Client: The target is Stress-response A/B barrel domain-containing protein.

Target sequence: MIRHIVFFTVPEENRDAVRKGLSGLTAIPHALKLEIGENVKKDQWGNSVDFIVYGEFENEAALAAYKADPAYDLSTRTVKPLRETRVAADFNSDTAVKAPIR

Starting nanobody, numbered sequentially along the chain: EVQLVESGGGLVQPGGSLTLSCAASGFTISDYTLAWYRQAPGKKRELVAGVTDFGITVYMDSVKGRFTISRDNAKNSVYLQMNSLRAEDTAVYYCAAYRSGFYGRGTMYWGQGTLVTVSS

Predicted complex (target, then binder):
Amino acid sequence: MIRHIVFFTVPEENRDAVRKGLSGLTAIPHALKLEIGENVKKDQWGNSVDFIVYGEFENEAALAAYKADPAYDLSTRTVKPLRETRVAADFNSDTAVKAPIR
Amino acid sequence: EVQLVESGGGLVQPGGSLTLSCAASGFTISDYTLAWYRQAPGKKRELVAGVTDFGITVYMDSVKGRFTISRDNAKNSVYLQMNSLRAEDTAVYYCAAYRSGFYGRGTMYWGQGTLVTVSS
């Protein structure tokens, strides 16, 4: 399973527009789970992130199909001029170090 | 019933102009991002131009300065003005409307397409 994580920083005046632009990603199939989150900003070590895209995909092919969807290109290109930074990571949860369930 | 209906396609000479229109029915476009896509034979469907409900426009690089997307919420319509047409612009052009699935099933609504042919 692939965990897809994208962080955004966004100027305050653009937050409503970015929230709306990112929410369009939820119309795209292929994800087992897809969420657009707003950062709760409770970390005392510094916390500049405004929005999180979190996705779970069965495999890399499903992630690739998600990114190839027409709505993905439209959403990302309309958000790009409104955001400051975008940092993305994908990891395979099958090979991740995990805490035991209690 | 949700529909997007394109019109304005046809045969045009290189350097010519066309205006494509797309009329929406069964929903109001005011909260939607609207777009034009095109598909040439043997190629993938590609984003040509888009406009958000906040007025942000995007264009593919090859059409910048030649094509203009516009929306008219009062007429529930989106337009594509195509100028300085080239042979490589030959394709079926599709109107699309896009909104978050939060207020309904996540959908990208598509028109049936209108053919644009640029040849001498």

Consultant: All structures and outcomes here are computed predictions, and real binding may differ.

Client: Binder Asp53, in CDR2, lies against target Lys20 and forms a salt bridge with it. Should Asp53Pro be considered a gain-of-binding mutant?

Consultant: No, it is predicted to lose binding heavily, with no reliable placement on the target. Proline removes the charge and constrains the loop backbone, and either could be responsible. Asp53 stays.

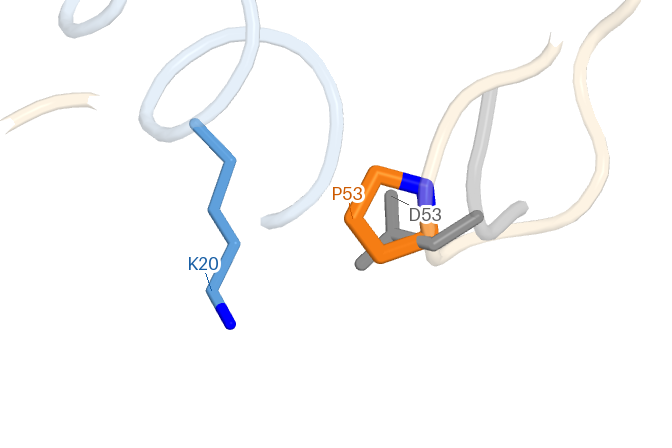
Asp53Pro beside target Lys20, with the old side chain gray, the new one orange and the target blue. These views use one predicted model apiece and draw its polar contacts as dashes; the text counts only contacts that most of the models share.

Client: Ile56, also in CDR2, touches target Leu82. Is Ile56Leu likely to make the binder stickier?

Consultant: Yes, it is predicted to be stickier. Leu56 reaches target Thr78 and Pro81 as well as Leu82, while binder Phe54 trades its contact with target Lys20 for one with Leu82. Leucine branches farther from the backbone, which may fit this largely nonpolar helical patch better. This mutant becomes the parent sequence.

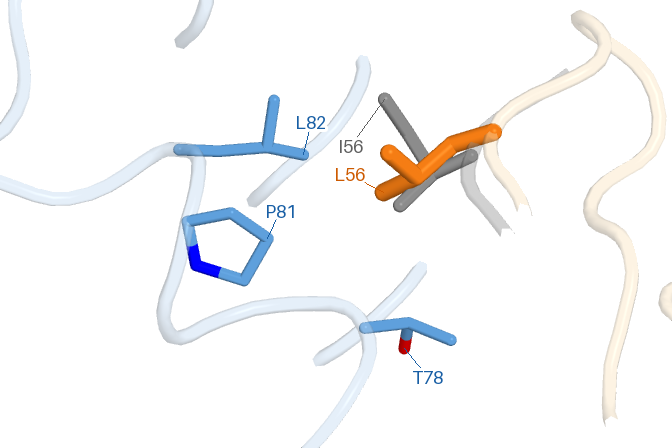
Ile56Leu with target Thr78, Pro81 and Leu82.

Client: Thr107 in CDR3 only grazes target Ala27. Say we engineer in Thr107Ile. Gain, loss, or no real change?

Consultant: No real change is expected. Isoleucine also just brushes Ala27, so its added nonpolar surface probably goes unused. The parent sequence keeps Thr107.

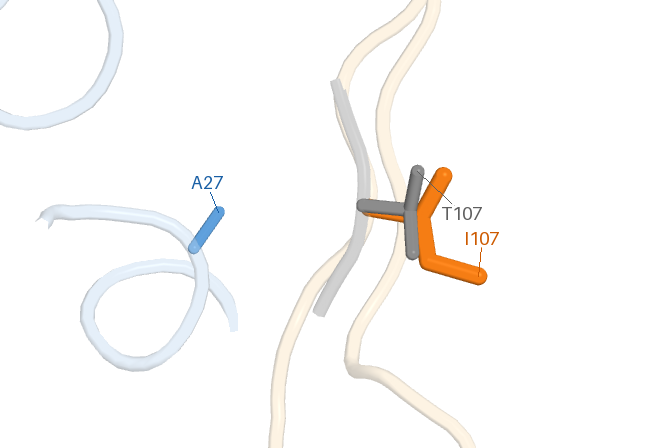
Thr107Ile near target Ala27.

Client: Thr33 in CDR1 rests on target Leu74. What's the verdict on Thr33His?

Consultant: Unfavourable, with much weaker predicted binding and no dependable docking arrangement. Binder Ala35, Leu47 and Tyr98 also gather around that leucine, so an imidazole ring may be too bulky for the space. Thr33 is retained.

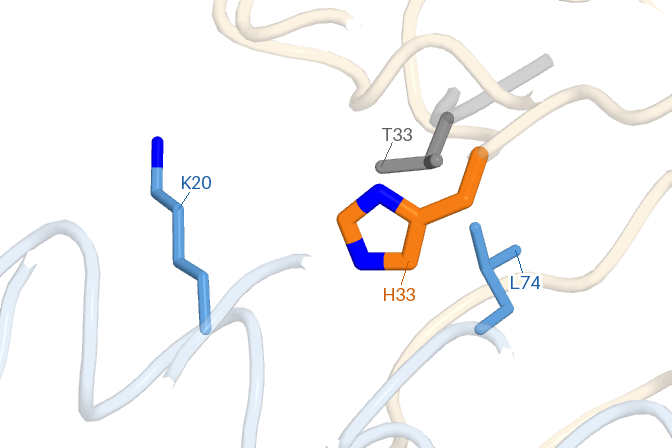
Thr33His with target Lys20 and Leu74.

Client: Gly50 in CDR2 makes marginal contact with target Leu74. Assume Gly50Arg is introduced. Is binding predicted to drop?

Consultant: Yes, it is predicted to drop sharply, and the binder's position becomes uncertain. Glycine probably leaves room for the target helix, whereas arginine would push a long, charged side chain toward a hydrophobic surface. Gly50 stays.

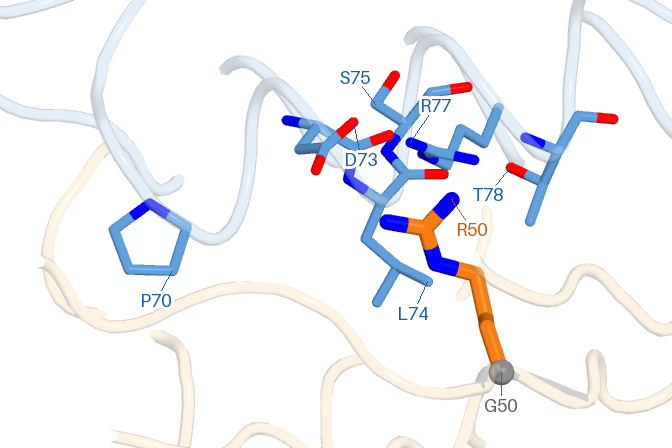
Gly50Arg overlaid on the parent structure, with target Pro70, Asp73, Leu74, Ser75, Arg77 and Thr78.

Client: Back to binder Thr107 and its faint contact with target Ala27. What happens when the binder carries Thr107Val?

Consultant: Predicted binding stays about level. Valine, similar in shape but lacking the hydroxyl, still only skims Ala27. Binder Tyr98 gains a hydrogen bond to the backbone of target Gly21, without evident benefit. The parent sequence is unchanged.

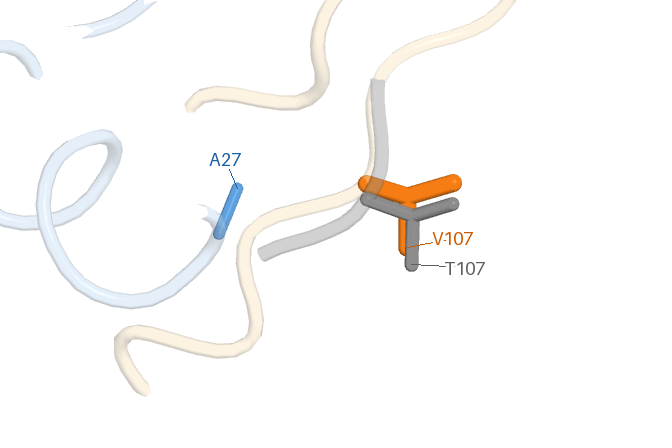
Thr107Val near target Ala27.

Client: In the parent sequence's CDR3, Tyr98 meets target Gly24 and Leu74, Ser100 meets target Lys20, and Thr107 grazes target Ala27. Should Tyr98Leu, Ser100Asp and Thr107Val together be considered a gain-of-binding mutant?

Consultant: No, the predicted loss is large, and no trustworthy complex emerges. Thr107Val is neutral alone, which points toward the other replacements or the particular combination, but their effects can't be separated here. This mutant is set aside.

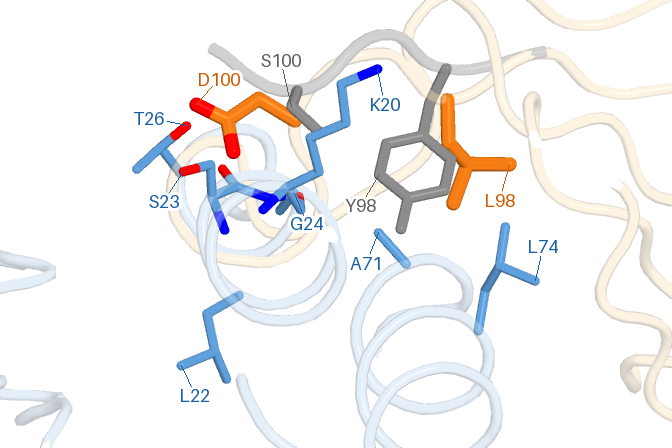
Tyr98Leu and Ser100Asp overlaid on the parent structure, with target Lys20, Leu22, Ser23, Gly24, Thr26, Ala71 and Leu74.

Client: Binder Leu56 nestles against target Thr78, Pro81 and Leu82. Is Leu56Phe likely to make the binder stickier?

Consultant: No, it is expected to be far less sticky, with no clear bound arrangement. Hydrophobicity alone seems insufficient: the patch accepts isoleucine and prefers leucine, but a broad, rigid ring may not fit. Leu56 remains.

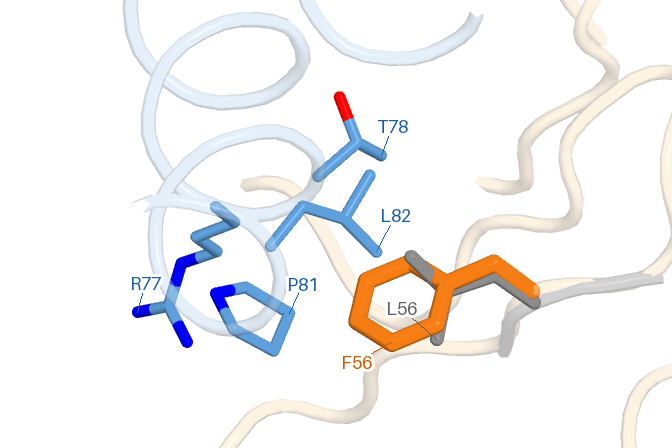
Leu56Phe overlaid on the parent structure, with target Arg77, Thr78, Pro81 and Leu82.

Client: Alongside Leu56 on that patch, binder Val58 touches target Arg77 and Thr78, while Arg105 in CDR3 brushes target Thr26. Say we combine Leu56Lys, Val58Leu and Arg105Asp. Gain, loss, or no real change?

Consultant: A large predicted loss, leaving the new contacts unresolved. Lysine brings charge to a mostly nonpolar patch, leucine adds bulk at 58, and aspartate reverses the charge at 105. Any of these could contribute, and none is kept.

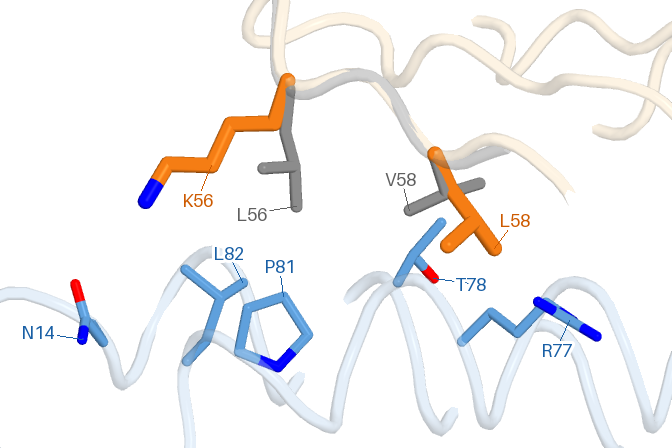
Val58Leu and Leu56Lys overlaid on the parent structure, with target Asn14, Arg77, Thr78, Pro81 and Leu82.

Client: Binder Asp53 pairs with target Lys20. In CDR3, Arg99 has no consistent target contact and Thr107 skims target Ala27. What's the verdict on Asp53Ser, Arg99Ser and Thr107Ile together?

Consultant: Unfavourable, with weaker modelled binding. Ser53 hardly reaches Lys20, Ser99 finds no steady partner, and Ile107 still skims Ala27. The missing salt bridge is the likeliest cause, though this mutant doesn't isolate it. The parent sequence stands.

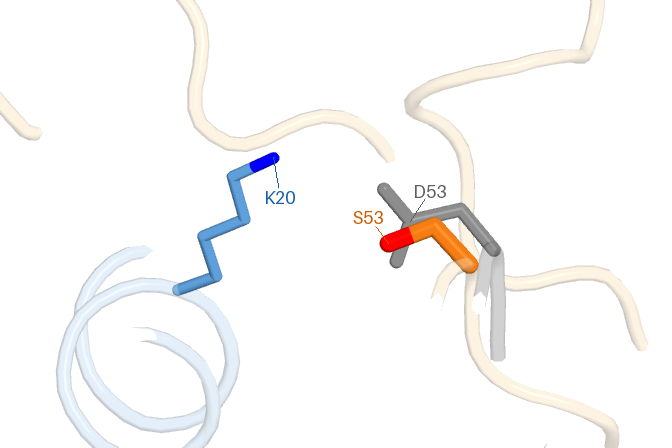
Asp53Ser, from the combined mutant, with target Lys20.

Client: Then assume Asp53Ser alone is introduced, replacing the salt-bridge partner of target Lys20. Is binding predicted to drop?

Consultant: Yes, it is predicted to drop. Ser53 holds no steady contact with the target. A short, neutral hydroxyl side chain apparently cannot stand in for a carboxylate facing lysine, and that could account for the previous loss too. Asp53 stays.

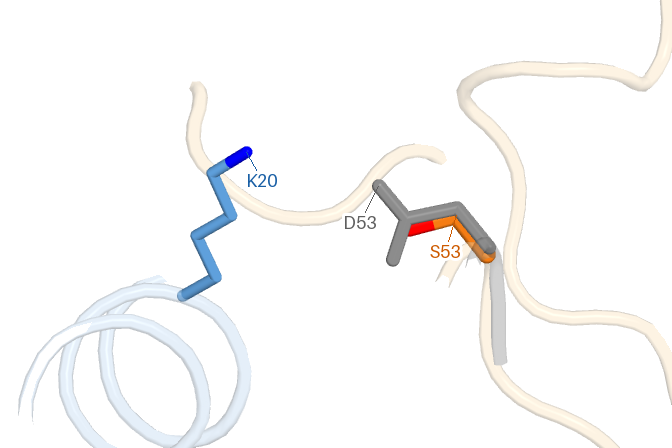
Asp53Ser alone, with target Lys20.

Client: Binder Asp53 has that salt bridge, and Leu56 covers target Thr78, Pro81 and Leu82. Gly106 in CDR3 makes a backbone hydrogen bond to target Thr26. What happens with Asp53Asn, Leu56His and Gly106Ile?

Consultant: Binding is predicted to deteriorate severely, and the binder can't be placed with confidence. Asparagine lacks the charge, histidine puts a polar ring on the leucine's patch, and isoleucine may distort the backbone at 106. The blame can't be apportioned, and all are dropped.

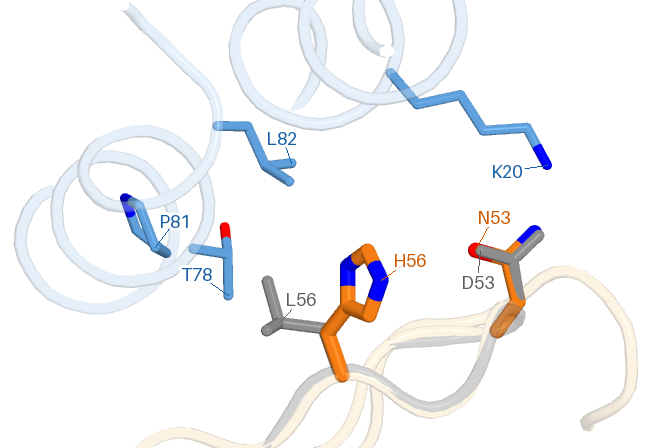
Leu56His and Asp53Asn overlaid on the parent structure, with target Lys20, Thr78, Pro81 and Leu82.

Client: Binder Thr33 and, more faintly, Gly50 touch target Leu74, while binder Ser100 touches target Lys20. Should Thr33Val, Gly50Lys and Ser100Thr count as a gain-of-binding mutant?

Consultant: No, computed binding falls steeply, without a credible docked structure. Lysine at 50 is the main suspect, since the similarly long, positive arginine is damaging alone. The other replacements can't be judged separately. The parent sequence carries on.

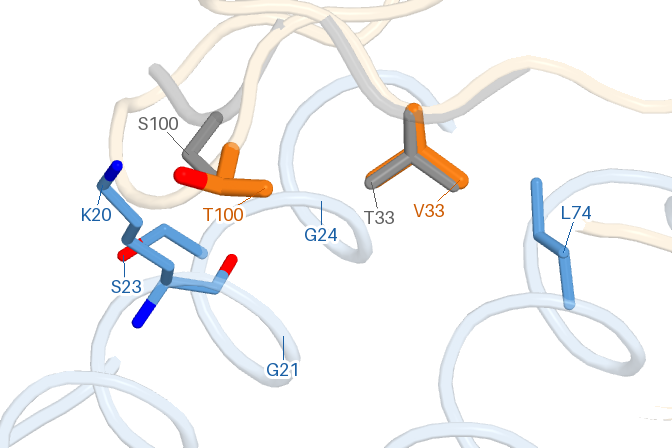
Ser100Thr and Thr33Val overlaid on the parent structure, with target Lys20, Gly21, Ser23, Gly24 and Leu74.

Client: Phe54 in CDR2 lies against target Ala17 and Leu82. Binder Tyr98 contacts target Gly24 and Leu74, and binder Ser100 contacts target Lys20. Are Phe54Ile, Tyr98Leu and Ser100Asp together likely to make the binder stickier?

Consultant: Yes, it is predicted to be much stickier, and this becomes the parent sequence. Ile54 only brushes target Ala17. Leu98 keeps target Gly24 and Leu74 and adds Ala71, and Asp100 rests against target Ser23, with no salt bridge apparent. Leucine may fit well among those small and nonpolar residues.

Yet the same Tyr98Leu and Ser100Asp fare very badly with Phe54 and Thr107Val present, so their value seems to depend on context. Perhaps removing the ring at 54 lets the loops settle differently, but the contacts don't explain so large a reversal, and no single replacement earns the credit.

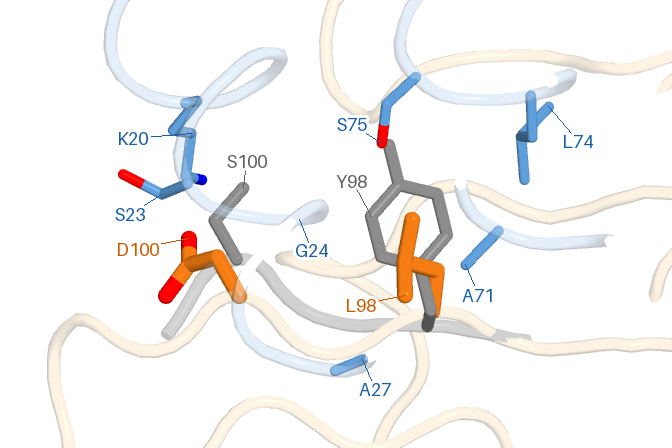
Tyr98Leu and Ser100Asp with target Lys20, Ser23, Gly24, Ala27, Ala71, Leu74 and Ser75.

Client: Binder Gly106 still makes its backbone hydrogen bond to target Thr26. Say we engineer in Gly106Leu. Gain, loss, or no real change?

Consultant: A large loss is predicted, with no settled binding geometry. Glycine may permit a backbone shape or close approach that a bulky side chain prevents, which would also fit the earlier mutant containing Gly106Ile. Gly106 is kept.

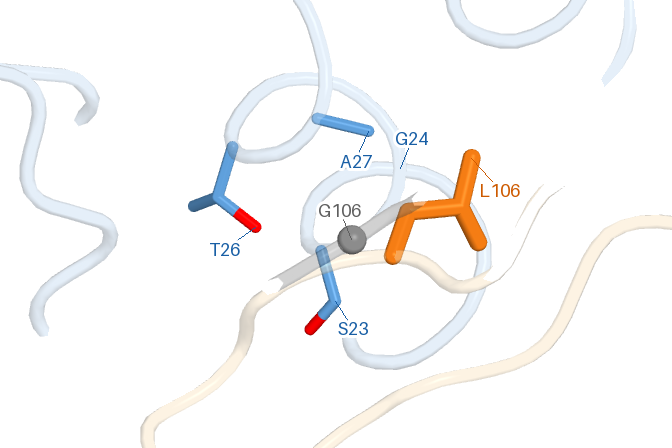
Gly106Leu with target Ser23, Gly24, Thr26 and Ala27.

Client: Binder Ile54 brushes target Ala17. In CDR3, Gly101 grazes target Ser23 and Thr26, and Met108 sits against target Pro70 and Ala71. What's the verdict on Ile54Val, Gly101Gln and Met108Ile?

Consultant: Unfavourable, with weaker predicted binding. Val54 has no steady contact and Gln101 only skims Ser23. Ile108 loses Pro70 and just brushes target Ala27 and Ala71. Losing methionine's flexible reach is a plausible cause, though the other replacements may contribute. The parent sequence stays.

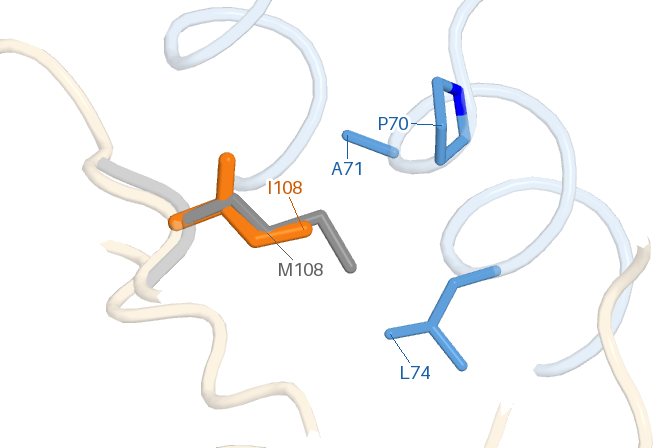
Met108Ile with target Pro70, Ala71 and Leu74.

Client: Which design is best overall?

Consultant: The one carrying Phe54Ile, Ile56Leu, Tyr98Leu and Ser100Asp. Its interface is confidently modelled, and it is predicted to bind far better than the starting nanobody.

Final sequence: EVQLVESGGGLVQPGGSLTLSCAASGFTISDYTLAWYRQAPGKKRELVAGVTDIGLTVYMDSVKGRFTISRDNAKNSVYLQMNSLRAEDTAVYYCAALRDGFYGRGTMYWGQGTLVTVSS

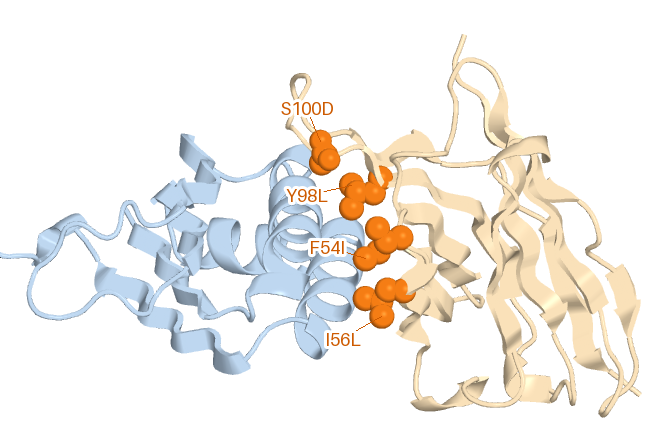
The final complex, with the target pale blue, the binder pale orange and the side chains that differ from the start as orange spheres.

Client: So what does this target want from a binder?

Consultant: The predictions favour close, largely nonpolar packing against its helices. Binder Thr33, Ala35, Leu47 and Leu98 surround target Leu74. Binder Tyr37, Met108 and Trp110 cover target Pro70, with the tyrosine hydrogen bonding to its backbone. Binder Thr52, Leu56 and Val58 meet the stretch from target Arg77 to Leu82, and leucine is the best residue tried at 56.

For polar contacts, they favour a negative charge at binder position 53, facing target Lys20, and glycine at binder position 106 for the backbone bond to target Thr26. Binder Ile54, Leu98 and Asp100 are favoured as a set.

On the binder, they argue against long, positive side chains at 50, histidine at 33, an aromatic ring at 56, bulk at 106 and loss of the charge at 53. More tentatively, they support keeping methionine at 108, while extra hydrophobicity at 107 brings no predicted benefit.